Side-chain swaps in a minibinder against 3R-hydroxymyristoyl ACP dehydrase

Target, 3R-hydroxymyristoyl ACP dehydrase from Bacillales: MTDKKRDAITDRLPHRYPFLMVDCITDIQEGQWAKGTKKVTGTEWYFAGEGSERTMPHTMIVEALAQLGALAAMGQGGRLGFLSSIKGAEFCGHASPGDCLFLEYTLIKARRGFVVGRGQAAVEGKVIVSVDEIMVYIFE

Starting binder, 84 residues: MSLEEARAQVRRAFMEFLRQYPLSPSAELVVLSALRFLMFGSEKLLDALERAVDEIADEAGLPPEVKEILKRAIREIKEALRRQ

Here is the predicted structure of the unmutated complex.
Amino acid sequence: MTDKKRDAITDRLPHRYPFLMVDCITDIQEGQWAKGTKKVTGTEWYFAGEGSERTMPHTMIVEALAQLGALAAMGQGGRLGFLSSIKGAEFCGHASPGDCLFLEYTLIKARRGFVVGRGQAAVEGKVIVSVDEIMVYIFE
Amino acid sequence: MSLEEARAQVRRAFMEFLRQYPLSPSAELVVLSALRFLMFGSEKLLDALERAVDEIADEAGLPPEVKEILKRAIREIKEALRRQ
């Protein structure tokens, strides 16, 4: 994370949640991969009247992976990505309130404006979501 | 209309749309990600989204009517943010 573009907005507002889906960056190799965690809670905005109230939507898990990918690609905290496509998604388990998601994103290629990588999410060591390619548009 | 009211109206419309309109997996993810920007984004972030929305929508294969709904929502929420 570079010091010269540090945005002071994190000092004033908690609005990073629920916009930011990743709670903690646990390890990062800039330009290659990133690992993070997300605690699944029952009070998330996407549980209110939507689908199963007992599981985090797989689409939101993929969104978290995309956000992690944007952080990995540029080595700059606070930069945002916009999920633009996926390929090879497998949804083989679920995350419920109280679970901790362990997230990994591995960069495959980076180009001006876009990054592509593979991602996975696991609960208690079991992979529940994997995606062969996540394409993310990086703003600015 | 207040920012809170505008956001609630947009969220309801988008969630109803997603229930009724079949989209590809990528298109659905784009719509859901856009909803997050609309619900929680600053005016600056929505400006950035507005500038990129055509390219993003084209990559995702968003139907033209869905793209127009998204653009209208962006403008509406930006206006509400300016009044706050």
């Amino acid at each position: 994370m570079t010091d010269k573009k540090r945005d002071a907005i994190t000092d004033r507002l908690p609005h990073r949640y629920p916009f930011l889906m990743v709670d903690c960056i646990t390890d990062i190799q800039e330009g290659q991969w990133a690992k993070g965690t997300k605690k699944v809670t029952g009070t998330e905005w996407y549980f209110a009247g939507e689908g199963s109230e007992r599981t985090m939507p797989h689409t939101m898990i993929v969104e978290a992976l995309a956000q992690l990918g944007a952080l990995a690609a540029m080595g700059q905290g606070g930069r945002l990505g916009f999920l633009s496509s996926i390929k090879g998604a497998e949804f083989c388990g679920h995350a419920s309130p109280g679970d901790c998601l362990f997230l990994e994103y591995t960069l495959i290629k980076a180009r001006r404006g876009f990054v592509v990588g593979r991602g996975q999410a696991a609960v208690e060591g079991k992979v529940i979501v994997s995606v062969d390619e996540i394409m993310v548009y990086i703003f600015e | 209309m207040s920012l809170e009211e505008a956001r609630a109206q947009v969220r309801r419309a988008f969630m109803e749309f997603l229930r009724q309109y079949p989209l590809s997996p990528s298109a659905e993810l784009v719509v859901l990600s856009a909803l997050r920007f609309l619900m929680f984004g600053s005016e600056k972030l929505l400006d950035a989204l507005e500038r990129a929305v055509d390219e993003i929508a084209d990559e995702a294969g968003l139907p033209p009517e869905v793209k127009e709904i998204l653009k209208r929502a962006i403008r509406e929420i930006k206006e509400a943010l300016r009044r706050q």

The site on the target comprises a strand running from Phe82 to Ile86, a helical stretch bearing Thr59, Met60 and the acidic Glu63, and surrounding nonpolar residues including Pro18, Phe19, Trp45, Leu80 and Phe139. The binder lays its second helix across this surface, with support from the third and a little from the first. All structures and binding effects described here are computed predictions, not measurements. Each mutant is built on and compared with the working design, initially the starting binder, and every swap is in the binder.

1. Arg19 to Lys and Ile56 to Glu are made together. Arg19, in the first helix, has no steady target contact, while Ile56, in the third, rests on target Phe82 and Tyr137. The mutant scores below the working design and is set aside. No reliable pose emerges. A carboxylate against two aromatic rings is a plausible cause, though the swaps are not separated.

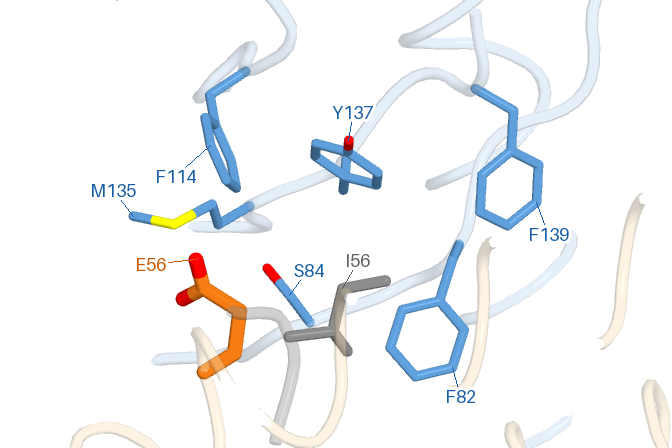
Ile56 to Glu near target Phe82 and Tyr137, with the old side chain gray, the new one orange and target residues blue. Only one of the repeated predictions is pictured each time, with dashes for its possible hydrogen bonds; some don't hold up in repeat predictions, and the text doesn't count them.

2. Ser33 to Tyr and Leu35 to His both alter the second helix. Ser33 hydrogen-bonds to target Glu63 and touches Phe82, and Leu35 lies against target Trp45. The pair is predicted to be deleterious and is dropped. The binder cannot be placed with confidence. Tyrosine may be too large for the serine's space, or histidine too polar for the leucine's.

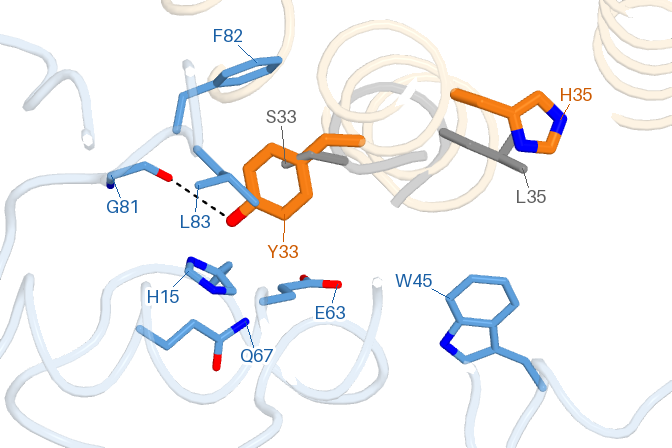
Ser33 to Tyr and Leu35 to His, with target Trp45, Glu63 and Phe82.

3. Leu45 to Lys and Ile56 to Tyr change the third helix, where Leu45 meets target Phe19 and Leu80, and Ile56 meets target Phe82 and Tyr137. The mutant ranks about level, and the working design stands. The pose shifts, bringing Lys45 to target Phe139 and Glu140. Tyr56 keeps the isoleucine's partners, adds target Ser84 and hydrogen-bonds to Tyr137. Binder Ser26 and Ser33 lose their hydrogen bonds, however, so gains and losses may cancel.

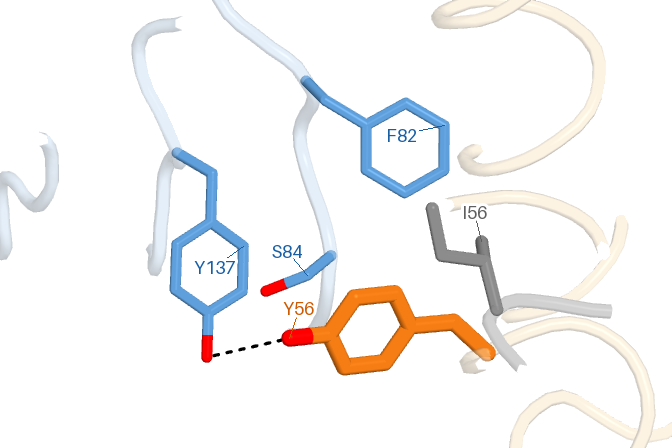
Ile56 to Tyr with target Phe82, Ser84 and Tyr137, the old binder laid onto the new pose.

4. Leu29 to Lys is paired with Phe40 to Tyr. In the second helix, Leu29 nestles among target Thr59, Leu83 and Ile86, and Phe40 covers target Pro18, Phe19 and Trp45. The modelled interface deteriorates sharply, and neither swap is kept. There is no dependable pose to inspect. Burying a charge in the leucine's largely nonpolar pocket is probably costly, but the added hydroxyl at position 40 could contribute.

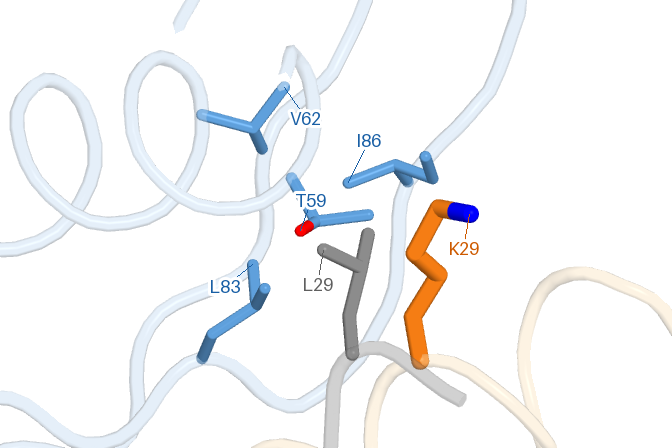
Leu29 to Lys among target Thr59, Val62, Leu83 and Ile86.

5. Ser26 to Asn accompanies Arg36 to Lys, both in the second helix. Ser26 touches target Ser85 and hydrogen-bonds to the Ile86 backbone. Arg36 forms a salt bridge with target Glu63, bonds to the backbone of Pro18 and Phe19, and contacts Met21 and Trp45. The mutant scores far above the starting binder and becomes the working design. Asn26 preserves the serine's contacts, while Lys36 retains the salt bridge and bonds instead to the backbone of target Gly81. Binder Ser33 trades Glu63 for the backbone of target Leu83, and binder Pro25 reaches target Phe91. The slimmer lysine may let the helix settle along the strand, although neither swap can take sole credit.

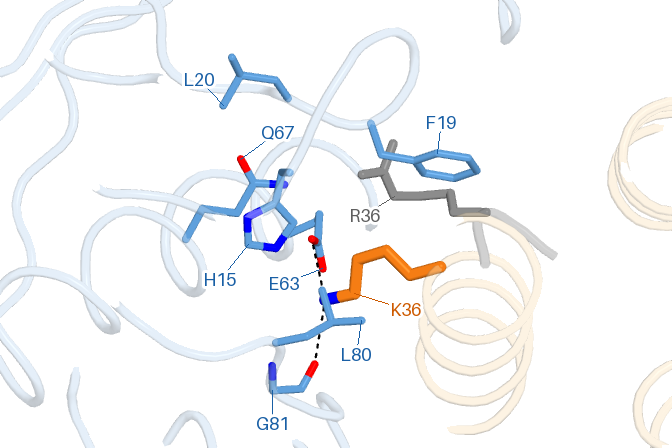
Arg36 to Lys, with target Phe19, Glu63, Leu80 and Gly81.

6. Lys44 to Arg and Leu45 to Glu change neighbors in the third helix. Lys44 makes no steady contact, and Leu45 now only grazes target Phe139. The pair is predicted to boost binding and is carried forward. Glu45 lies against target Leu80 and hydrogen-bonds to its backbone, which may account for some of the gain. Arg44 sits near the like-charged target Arg79, so its contacts suggest no benefit of their own.

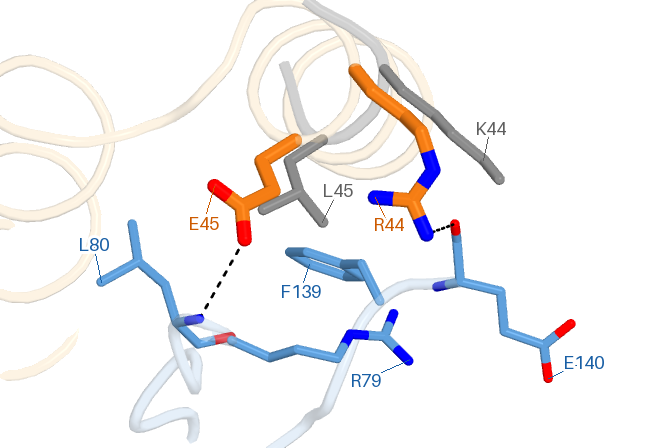
Leu45 to Glu and Lys44 to Arg, with target Arg79, Leu80 and Phe139.

7. Ser33 to Trp and Lys36 to Asn replace the residues that bond to the target backbone at Leu83 and Gly81, the lysine also pairing with target Glu63. The mutant ranks far lower and is discarded. It yields no trustworthy pose. Tryptophan probably crowds the strand, and the short, neutral asparagine cannot form a salt bridge; either could be responsible.

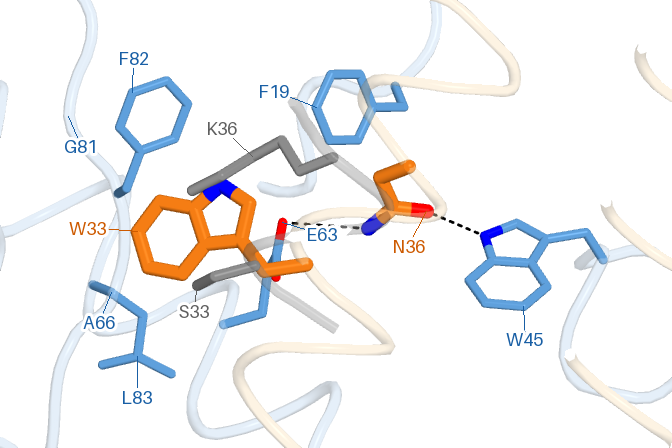
Ser33 to Trp and Lys36 to Asn, with target Glu63, Gly81, Phe82 and Leu83.

8. Phe37 to Tyr is made alone, at a second-helix position that spans target Leu80, Gly81, Phe82 and Phe139. The swap is predicted to be neutral and is not adopted. Tyr37 keeps these partners and adds a hydrogen bond to the Leu80 backbone, while binder Lys36 loses some packing. The shared ring seems to do the work, and the hydroxyl may only repay the cost of leaving water.

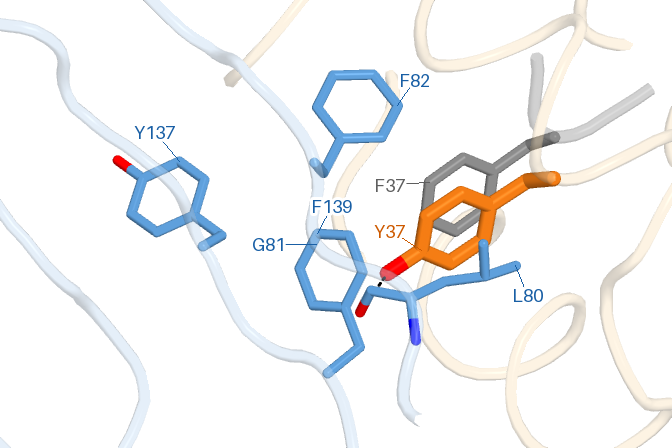
Phe37 to Tyr against target Leu80, Gly81, Phe82 and Phe139.

9. Glu16 to Leu is combined with Lys36 to Leu. Glu16, in the first helix, has no steady partner, whereas Lys36 engages target Glu63, Gly81, Phe19 and Leu80. The mutant scores below the working design, which is retained. Leu16 also stays clear of the target. Leu36 touches target Phe19, Trp45 and Glu63 but offers neither salt bridge nor side-chain hydrogen bond. Leaving the target's carboxylate beside a hydrocarbon is the likelier cause of the decline.

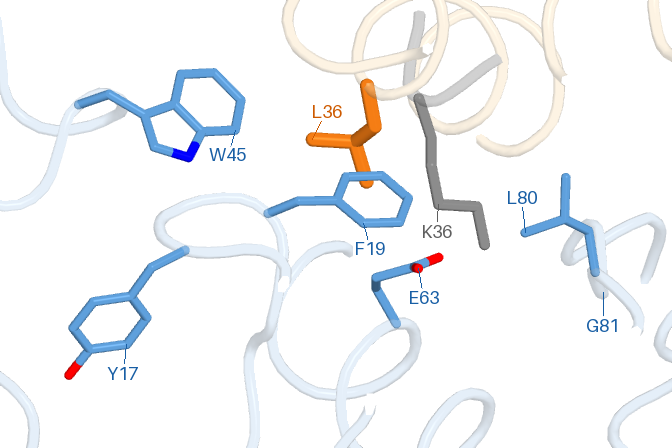
Lys36 to Leu, with target Phe19, Trp45, Glu63 and Gly81.

10. Val30 to Ser and Glu45 to Ile come together. Val30, in the second helix, sits on target Phe82 and Ser84, and Glu45 bonds to the backbone of target Leu80. The pair is predicted to diminish binding greatly and is rejected. No convincing pose is found. Serine removes nonpolar cover from the strand and isoleucine cannot make the glutamate's bond, but their shares of the loss are unknown.

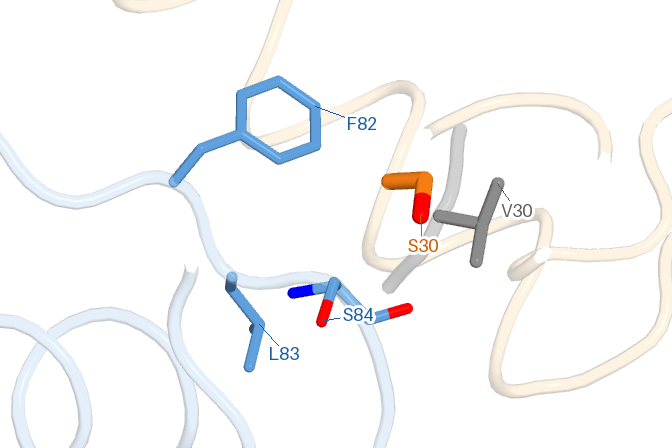
Val30 to Ser beside target Phe82, Leu83 and Ser84.

11. Glu28 to Arg and Gly41 to Arg add positive charge. Glu28, in the second helix, touches target Thr59, and Gly41, in the following loop, just brushes target Leu80. The score is essentially unchanged, so the working design stays. In a shifted pose, Arg28 has no steady contact and Arg41 lies on target Phe19 and Leu80. The third helix gains contact with target Phe114 and Tyr137 as the second loses some with Thr59 and Leu83, apparently an even trade.

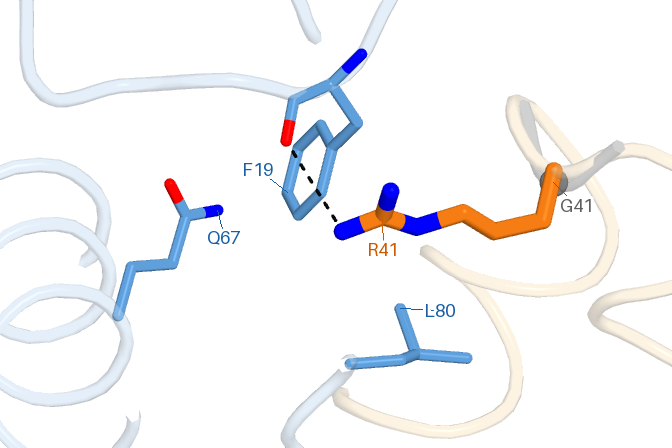
Gly41 to Arg with target Phe19, Gln67 and Leu80, the old binder laid onto the new pose.

12. Ser33 to Leu is the sole swap, at the residue that touches target Phe82 and Leu83 and bonds to the latter's backbone. The mutant ranks far lower and is not kept. Leu33 reaches target Met60 and Glu63 as well, but the hydrogen bond is gone. Binder Leu29 also parts from target Ile86, and binder Ala34 from target Phe82. The larger side chain probably props the helix away from the strand, consistent with the tyrosine and tryptophan mutants.

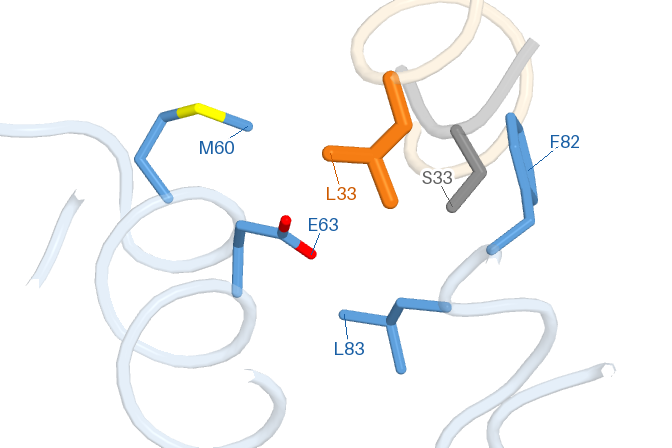
Ser33 to Leu among target Met60, Glu63, Phe82 and Leu83.

13. Leu29 to Ile and Glu45 to Gln are conservative swaps. Leu29 contacts target Thr59, Val62, Leu83 and Ile86, and Glu45 bonds to the backbone of target Leu80. Together they are predicted to be neutral, leaving the working design in place. Ile29 keeps the same partners, suggesting that the pocket accepts either branched hydrocarbon. Gln45 only skims target Leu80 and Phe139, and binder Arg44 no longer lies close to target Arg79. The glutamate's bond thus seems dispensable, or its loss is offset by reduced repulsion.

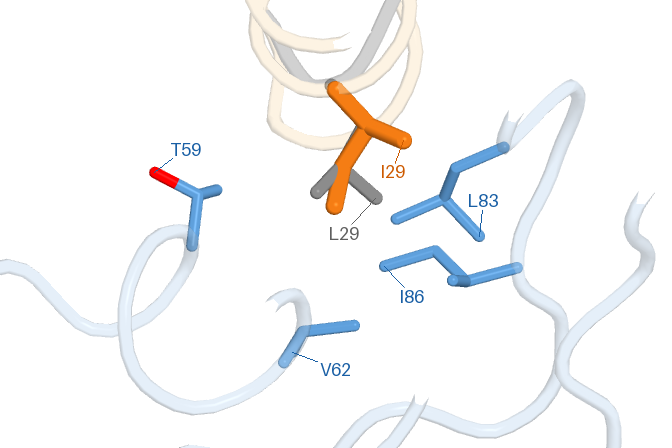
Leu29 to Ile among target Thr59, Val62, Leu83 and Ile86.

14. Phe40 to Leu changes only the ring that now rests on target Pro18 and Phe19. The modelled interface improves, and this mutant becomes the working design. Leu40 contacts target Arg16 and Leu80 instead, while binder Met39 takes up Pro18 and Phe19 and binder Arg11 also reaches Pro18. The smaller side chain appears to let its neighbors close around this target loop.

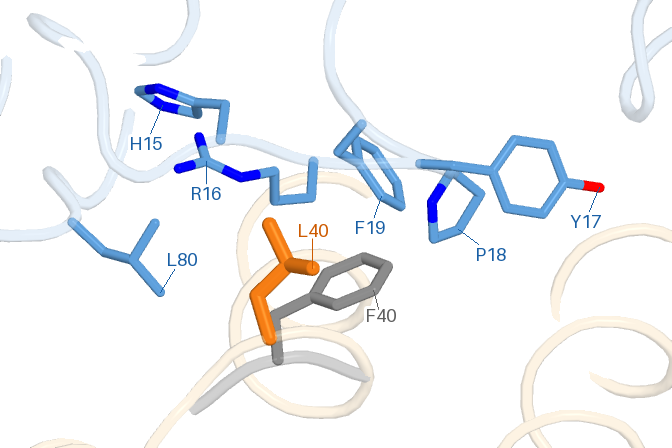
Phe40 to Leu, with target Arg16, Pro18, Phe19 and Leu80.

15. Arg19 to Glu is joined by Phe37 to Thr. Arg19 by now hydrogen-bonds to the backbone of target Ala48, and Phe37 covers target Leu80, Gly81, Phe82 and Phe139. The mutant scores far below the working design and is dropped. Glu19 hardly reaches target Gly49, and Thr37 retains only Phe139. Threonine is probably too small to cover a patch that both phenylalanine and tyrosine fill, though the lost arginine bond may matter too.

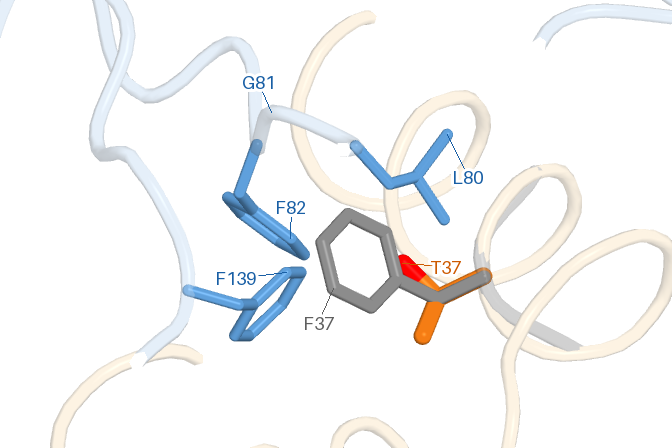
Phe37 to Thr beside target Leu80, Gly81, Phe82 and Phe139.

16. Met15 to Glu is made with Leu40 to Phe, a reversion. Met15, in the first helix, lies on target Trp45 and Tyr46, and Leu40 on target Arg16 and Leu80. The pair is predicted to be strongly deleterious and is not retained. Glu15 has no steady contact, and Phe40 makes only glancing contact with target Pro14 and Leu80. The reversion presumably forfeits the gain of mutant 14, and stripping nonpolar cover from the target's aromatic pair may add to the loss.

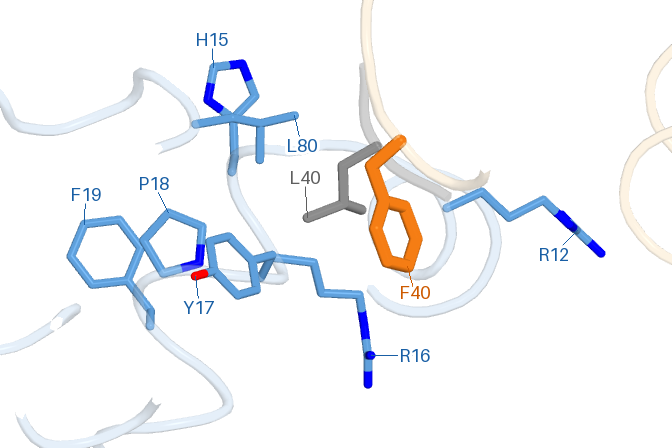
Leu40 to Phe, with target Arg16, Pro18, Phe19 and Leu80.

17. Leu35 to Ile alone alters a residue that now leans on target Phe19. The swap is predicted to diminish binding, and leucine stays. Ile35 still touches Phe19, and the only loss is between binder Arg11 and target Pro18. The contacts explain little; isoleucine's branching close to the backbone may suit the helix less well.

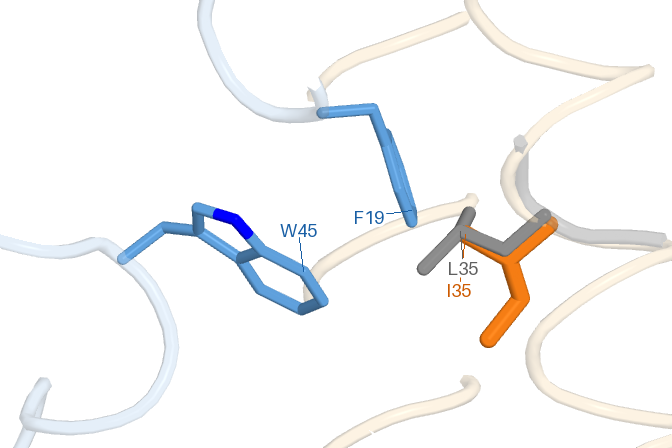
Leu35 to Ile near target Phe19 and Trp45.

18. Arg11 to Met is paired with Ser33 to Phe. Arg11, in the first helix, touches target Pro18 and Trp45, and Ser33 bonds to the backbone of target Leu83. The modelled interface deteriorates greatly, and the working design stands. Met11 contacts target Pro18 and Phe19. Phe33 meets target Glu63, Phe82 and Leu83 without a hydrogen bond, and binder Asn26 loses its hold on target Ser85 and Ile86. Bulk at position 33 again seems to displace the helix, although an effect of Met11 cannot be excluded.

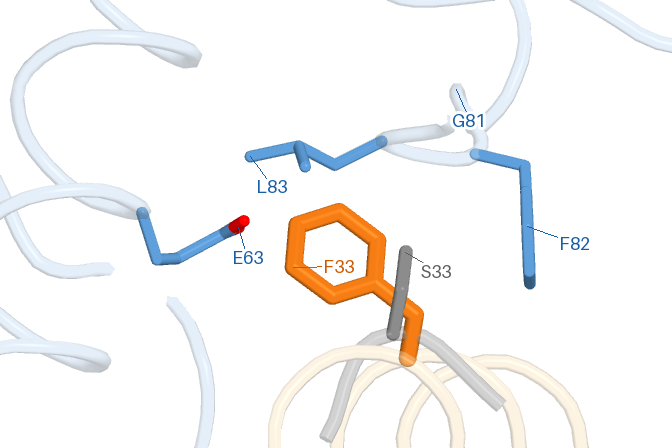
Ser33 to Phe among target Glu63, Gly81, Phe82 and Leu83.

The best design overall is mutant 14, which ranks far higher than the starting binder and has a confidently predicted interface. It carries Ser26 to Asn, Arg36 to Lys, Phe40 to Leu, Lys44 to Arg and Leu45 to Glu.

Final binder: MSLEEARAQVRRAFMEFLRQYPLSPNAELVVLSALKFLMLGSERELDALERAVDEIADEAGLPPEVKEILKRAIREIKEALRRQ

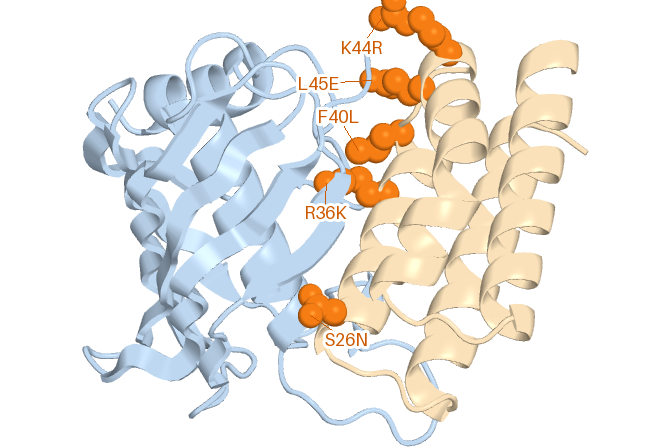
The whole final complex, with the target pale blue, the binder pale orange and the side chains that differ from the start as orange spheres.

The predictions favor a helix lying close along the target strand from Phe82 to Ile86, held by hydrogen bonds to the target backbone. On the binder, these come from Asn26, the small Ser33 and Lys36, which also supplies a positive charge for target Glu63. Around them, the favored side chains are nonpolar: leucine or isoleucine at 29 for the pocket by target Leu83 and Ile86, valine at 30 and an aromatic ring at 37 over target Phe82, and leucine at both 35 and 40. Binder Met15 covers target Trp45 and Tyr46, while Leu49 and Ile56 cover target Phe82 and Phe139. Binder position 45 appears to tolerate several polar residues.

The clearest thing to avoid is a bulky side chain at binder position 33; isoleucine at 35 and phenylalanine at 40 are also disfavored. On the weaker evidence of paired swaps, the predictions also argue against removing the charge at 36, placing charges at 15, 29 or 56, and putting small polar residues at 30 or 37. Added contacts bring no predicted gain when they loosen the second helix's hold on the strand.